# Designing a minibinder for an MsnO8 family oxidoreductase

The target is an MsnO8 family LLM class oxidoreductase from Actinomyces.

Target sequence: MPASAPVLSVLDLVPVSAGRTRAQALAEMTGLARTAEACGYHRYWIAEHHGSTTYLAAATTVLMGQVLAATERIGVASGGIMLPNHAPLVVAEQVGTLAELYPGRVALGLGRAPGTDPLTASALRRRAADPRSFAQEVLETLVYLGQVPDDVPAAVPGSPVPGALPRHGAHPADGGAP

Starting binder: MISLEEEDKQLEKIAKAFDSPPPARAVGNGIVEGIDGEIEYDEDEEIVAVIDLLPDGRLRVRLLYF

In silico complex, binder last:
Amino acid sequence: MPASAPVLSVLDLVPVSAGRTRAQALAEMTGLARTAEACGYHRYWIAEHHGSTTYLAAATTVLMGQVLAATERIGVASGGIMLPNHAPLVVAEQVGTLAELYPGRVALGLGRAPGTDPLTASALRRRAADPRSFAQEVLETLVYLGQVPDDVPAAVPGSPVPGALPRHGAHPADGGAP
Amino acid sequence: MISLEEEDKQLEKIAKAFDSPPPARAVGNGIVEGIDGEIEYDEDEEIVAVIDLLPDGRLRVRLLYF
């Protein structure tokens, strides 16, 4: 019976209240994260929005780092990173680095909606240049994070990610290998 | 280019490879039903997958359905 209590988390869009500076809103973000931890919240999620005059949550992994540094135990997640706005390698680099710094406290929430107004989308330089589906980009991100199960075929498009998890095995020999 | 149905099948295959619990379902305004939790989120965010970076270095992939 006691085990059926709901588990709650916070989703923070990092709003700037009337009469507040951006710096004050960011300080309020870390204050809220400490309060959520003290109150027993399971996880602190940070959103992604671009071109907003009201919400500061855009550089989500940077803000995750600030929340992780300001707290001791609460899990911190992107809620979510809109993967069409990003390169999977860069996402894996940033989140993998946070996971090395804060083991067991980091999660990566991913969304597939490219949503934003056309002017903001142009400024992000997101084009339909990559034919990969969202599922393929999720797999690519997982491969860069370095946890590919044994014997599962995986495309590893490029070099190992700095600060990423240890590799399994060596790259195939190409005759010119260092 | 692929349908959402085909993409969801690909995501399920991926999640099974990464120590996945059963898929959670979003209910109402983004409440995520899972093992022990609810997550309040804006449906415009549309979180589809959550990757847990576990302390032993493993990855766990949880899918969210709408």

All structures and effects on binding described here are computed predictions, not measurements.

## The first helix, strands and loops

Q: The starting binder is the first reference. What happens with G to R at position 37, Y to V at 41 and I to V at 47? G37 has no lasting contact, Y41 touches target L11, and I47 touches target W45, G79 and G109.

A: The step is predicted to be tolerated but is not kept. R37 reaches target V7, while the smaller valines give up target L11 and W45.

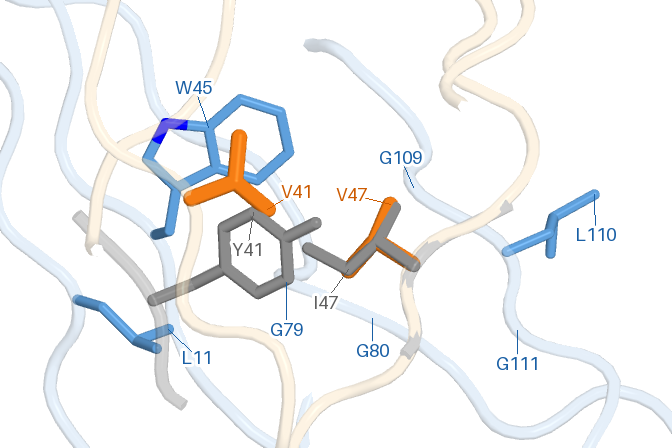
Positions 47 (I to V) and 41 (Y to V) near target L11, W45 and G109, with old side chains gray, new ones orange and target residues blue. These views use one predicted model apiece and draw its polar contacts as dashes; the text follows the consensus of the predictions, so the two can differ.

Q: Binder E7 forms a salt bridge with target R112, hydrogen-bonds to the backbone of F134 and A135, and rests against F134. What about E to L at position 7?

A: It scores below the reference and is dropped. No reliable pose emerges. Leucine cannot make those polar contacts, which this design may depend on.

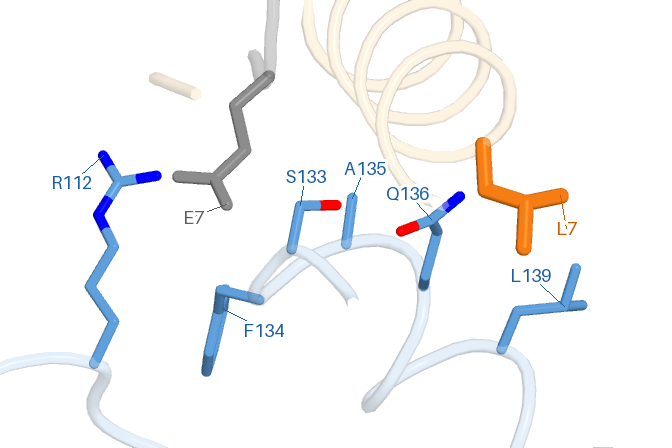
E to L at position 7, overlaid on the earlier pose near target R112, F134 and A135.

Q: What follows from I to M at position 39 and D to L at 42, loop sites without lasting contacts?

A: The prediction is about level, and the reference stays. The binder shifts, with M39 touching target P2 and hydrogen-bonding backbone to backbone with V7, and L42 meeting target W45. These additions bring no clear advantage.

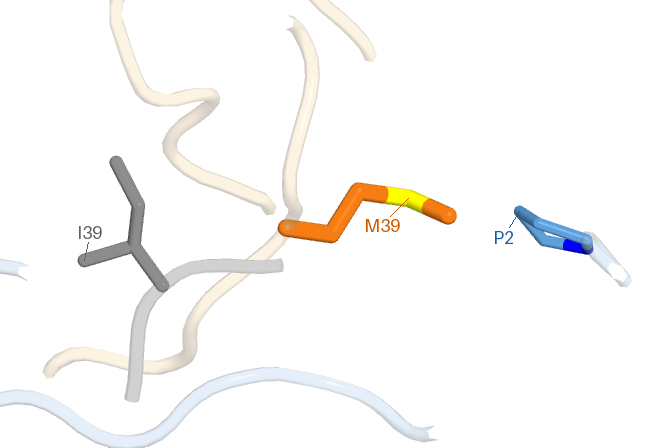
I to M at position 39 beside target P2, with the old binder overlaid on the new pose.

Q: Binder E46 only grazes target L110, G111 and R112. How does E to W at position 46 fare?

A: It is computed to be neutral and is left out. The pose moves, but tryptophan merely brushes those residues plus target H49 and M82, apparently finding no snug pocket.

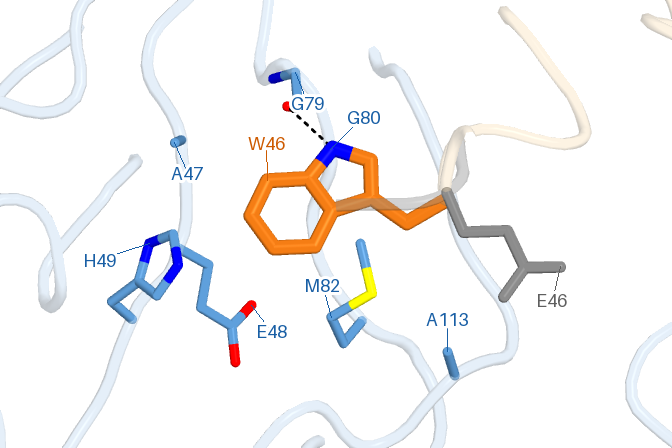
E to W at position 46 near target H49 and M82.

Q: What about E to I at position 7, A to S at 17 and G to E at 57? E7 binds target R112, F134 and A135 in the model, while A17 and G57 skim target P149 and Q147, respectively.

A: The combination comes out behind in the prediction and is discarded. Its placement is uncertain. Losing the glutamate may contribute, but no mutation is isolated.

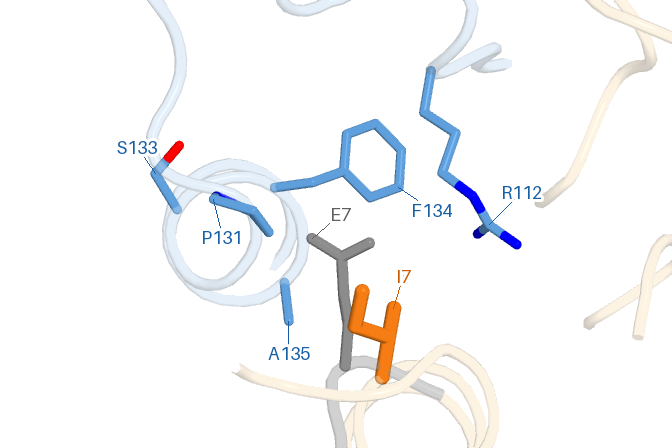
E to I at position 7 near target R112, F134 and A135.

Q: Binder L4 hardly reaches target R112. What does L to V at position 4 do?

A: Predicted binding is essentially unchanged, so the reference stands. Valine is just as marginal there, suggesting that this contact matters little.

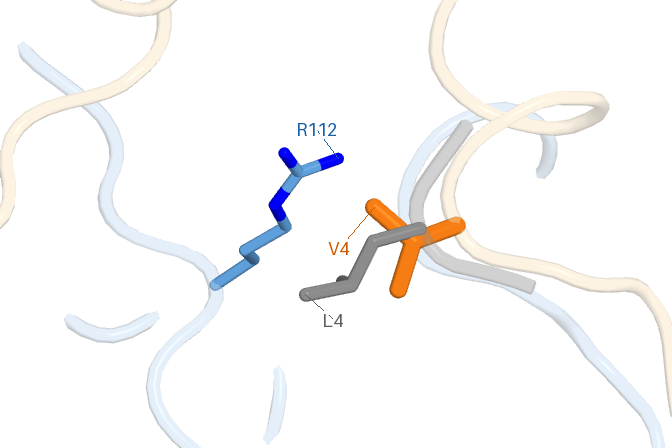
L to V at position 4 beside target R112.

Q: Binder P55 lies against target G104. What about P to Y at position 55?

A: The mutation is predicted to be tolerated and is not adopted. Tyrosine adds target P103, while binder F18 loses target V148, perhaps an even trade.

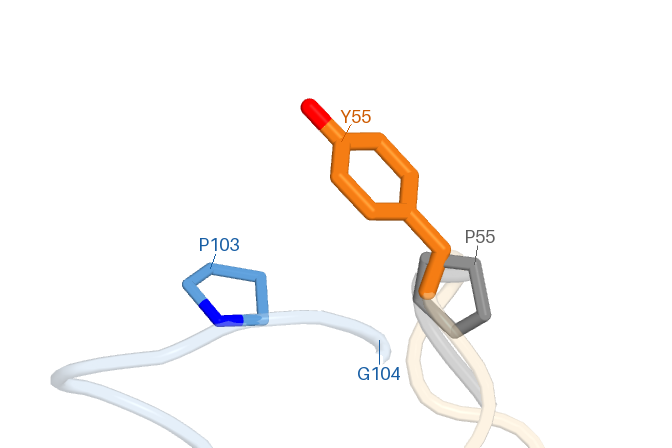
P to Y at position 55 beside target P103 and G104.

Q: How do L to Q at position 4 and L to H at 59 fare? L4 grazes target R112, and L59 nestles against target L142 and L145.

A: The pair is predicted to weaken binding and is rejected. Q4 settles against target R112. H59 keeps target L145 and hydrogen-bonds to L145 and Q147, but loses L142. A polar ring may suit this leucine patch poorly, though either mutation could be responsible.

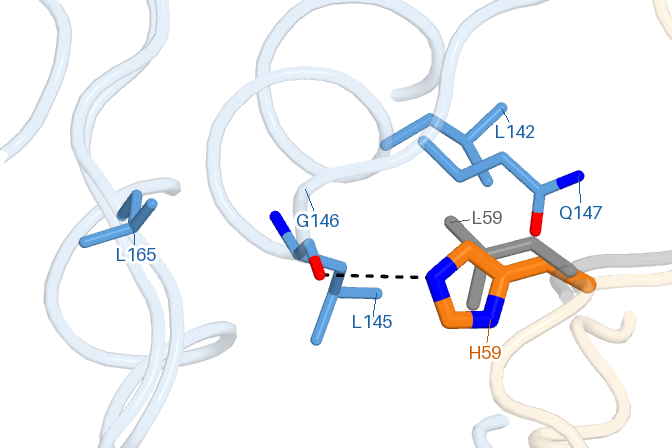
L to H at position 59 near target L142, L145 and Q147.

## The second strand and first helix

Q: Binder G30 has no persistent contact. What happens with G to Q at position 30?

A: It comes out ahead in the prediction and becomes the reference. Glutamine only brushes target L8, S9, L11 and Y41, but the pose shifts. Binder N29 now pairs its backbone with target L11, and binder I31 meets target L11 and W45, while binder I47 leaves W45 and G79. The benefit is probably indirect, since replacing a flexible glycine can steady a strand.

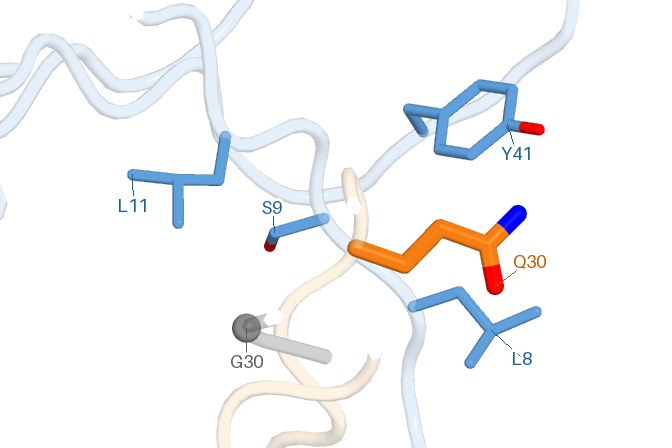
G to Q at position 30 near target L8, S9, L11 and Y41, with the old binder overlaid on the new pose.

Q: E7 still contacts target R112, F134 and A135. What does E to L at position 7 do in this reference?

A: It scores far below the reference and is dropped. Again there is no dependable pose, so the new strand contacts seem unable to compensate.

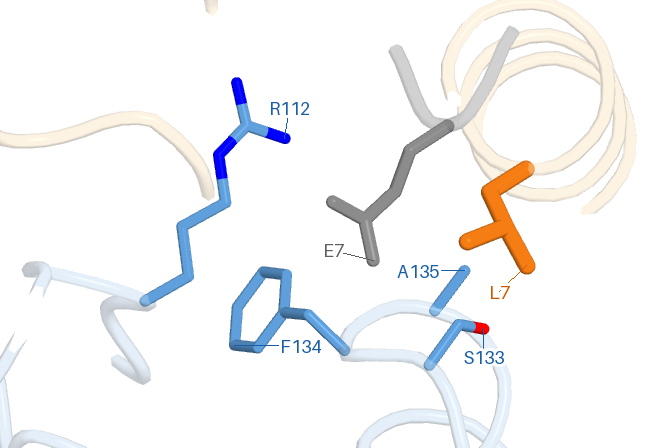
E to L at position 7, overlaid on the earlier pose near target R112, S133, F134 and A135.

Q: Binder I2 touches target S133, and Q10 touches target A135. What about I to V at position 2 with Q to L at 10?

A: The step is predicted to be very damaging and is discarded. V2 loses its contact, while L10 keeps target A135 and adds Q136 and P153. Elsewhere, binder E33 loses hydrogen bonds to target S9 and W45. That may contribute, but the contacts do not clearly explain so large a drop.

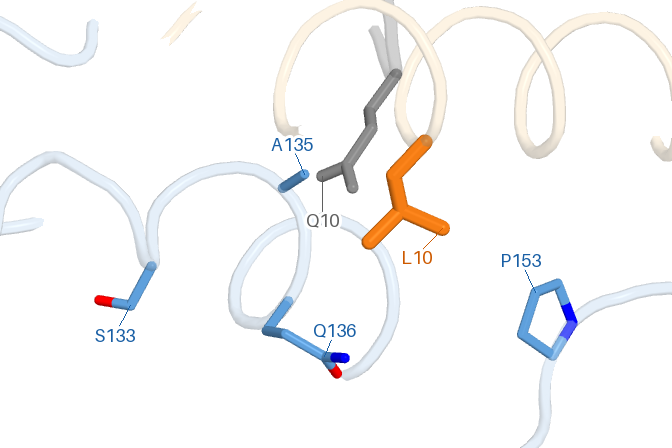
Q to L at position 10 near target A135, Q136 and P153.

## The third strand and its surroundings

Q: What comes of I to L at position 35, D to E at 52 and L to F at 53? I35 has no lasting contact, D52 forms a salt bridge with target R43, and L53 touches target V95, A99 and A107 and pairs with the V106 backbone.

A: Together they are computed to be favorable, and all enter the reference. L35 still lacks a steady partner, and E52 preserves the salt bridge. F53 contacts target V95, A99, V106 and L145, while binder E46 gains a salt bridge with target R112. The larger ring may fill the hydrophobic patch better, but its share is not isolated.

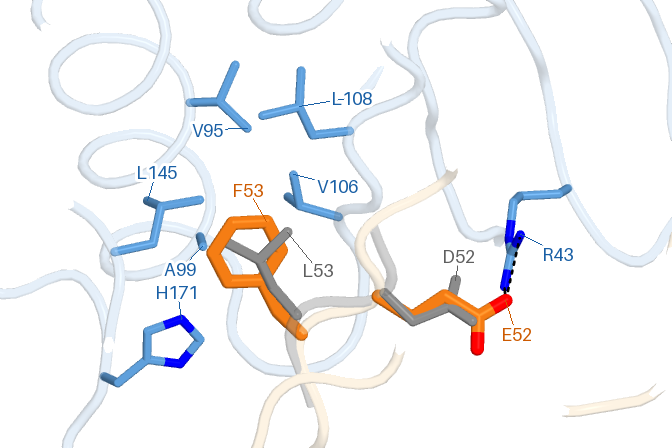
L to F at position 53 and D to E at 52 near target R43, V95, A99 and L145.

Q: Next come A to P at position 49 and R to F at 62. A49 hydrogen-bonds to the target L110 backbone and touches V138, while R62 has no lasting contact. What results?

A: The pair is predicted to strengthen binding and is carried forward. P49 keeps the backbone bond, which proline can accept through its carbonyl, and fits against target L110, F134 and V138. F62 meets target W45. Either gain in nonpolar packing could explain the result.

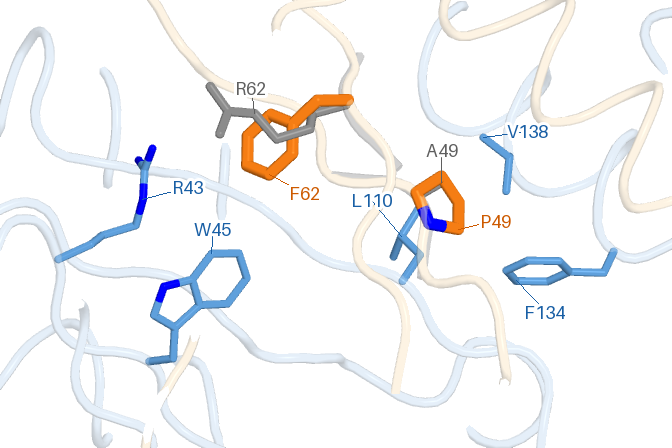
A to P at position 49 and R to F at 62 near target W45, L110, F134 and V138.

Q: Binder I51 pairs with the target L108 backbone and sits among L108, L142 and L145. What about I to E at position 51?

A: The mutation comes out far behind in the prediction and is rejected. No trustworthy pose remains, probably because burying a charge among leucines is costly.

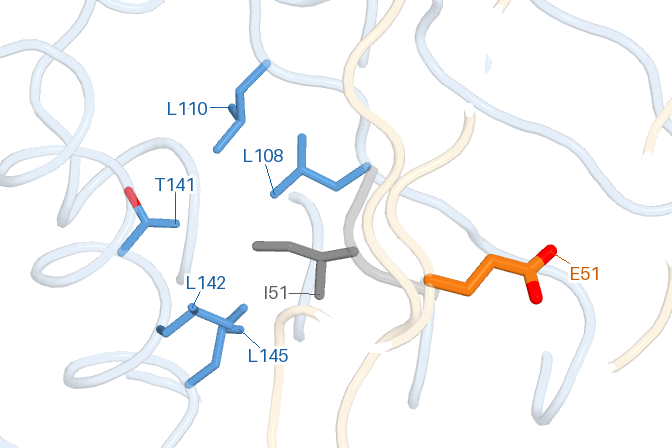
I to E at position 51, overlaid on the earlier pose near target L108, L142 and L145.

Q: How do E to V at position 7 and P to V at 49 fare? E7 engages target R112, F134 and A135, and P49 engages target L110, F134 and V138.

A: The variant scores level with the reference, which stays. Binder V7 touches target R132 instead. V49 keeps the backbone bond and the packing with target F134 and V138. The glutamate is thus dispensable here, perhaps because the remodelled strands hold the pose, though V49 or valine's own fit could also matter.

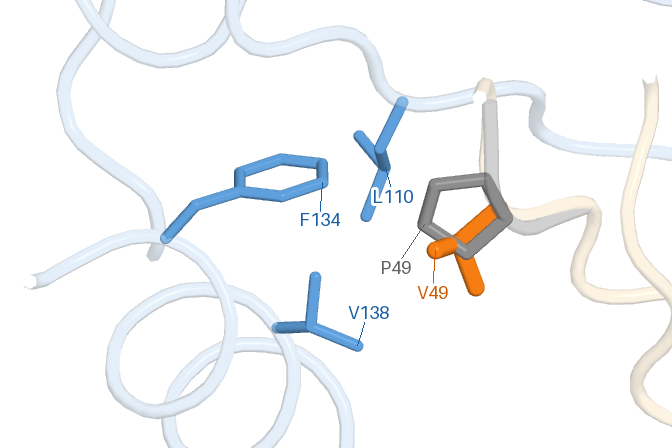
P to V at position 49 near target L110, F134 and V138.

## The first helix and nearby loops

Q: Binder D8 forms a salt bridge with target R112. What does D to N at position 8 do?

A: Predicted binding barely moves, and D8 stays. Asparagine hydrogen-bonds to target R112, so a neutral polar partner seems sufficient.

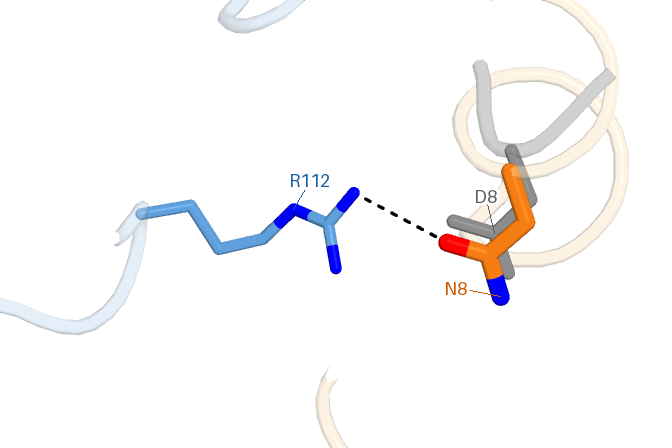
D to N at position 8 beside target R112.

Q: What about F to Y at position 18, N to Q at 29 and Q to F at 30? F18 touches target L142, Q147 and P149, N29 pairs with the target L11 backbone, and Q30 grazes target L8, S9, L11 and Y41.

A: The set is computed to be neutral and is not kept. Y18 adds target V152 and a hydrogen bond to the Q147 backbone, Q29 retains the pairing, and F30 rests on target Y41. This fits the idea that position 30 benefits from losing glycine more than from glutamine itself.

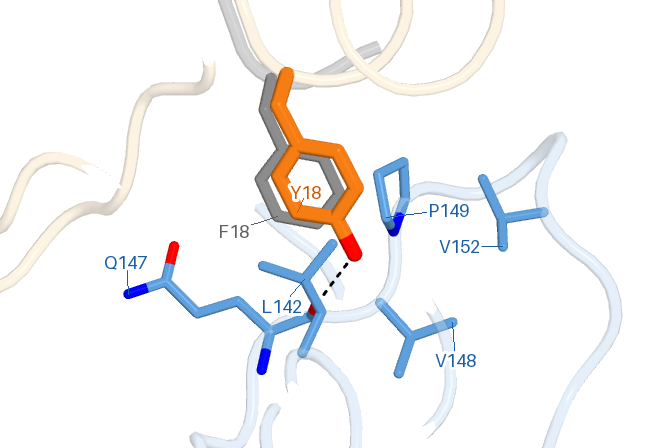
F to Y at position 18 near target L142, Q147, P149 and V152.

## The whole interface

The best design carries Q30, L35, P49, E52, F53 and F62. It scores far above the start, with a confidently predicted interface.

Final binder: MISLEEEDKQLEKIAKAFDSPPPARAVGNQIVEGLDGEIEYDEDEEIVPVIEFLPDGRLRVFLLYF

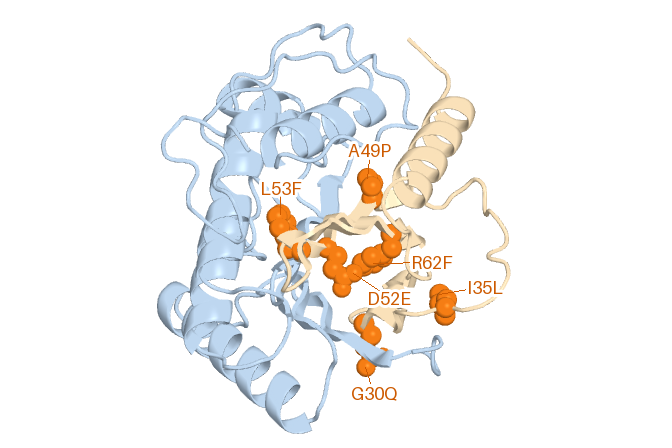
The final complex, with the target pale blue, the binder pale orange and the changed side chains as orange spheres.

The predictions favor backbone pairing along two target stretches: binder 29, 31 and 33 with target L11, S9 and V7, and binder 49, 51 and 53 with target L110, L108 and V106. Glutamine is favored over glycine at binder position 30.

They also favor hydrophobic side chains: I51 among the target's leucines, L59 by target L145, F53 by target V95 and A99, proline or valine at 49, and F62 on target W45. The evidence for the last four comes from combined mutations.

Acidic binder residues face the arginines, with E33 and E52 at target R43, and E7, D8 and E46 at target R112. Asparagine is tolerated at 8, and valine at 7 alongside V49.

The predictions argue against a negative charge at 51, leucine at 7, and the pairs V2 with L10 and Q4 with H59. Extra bulk at 46 or 55 brings no predicted gain.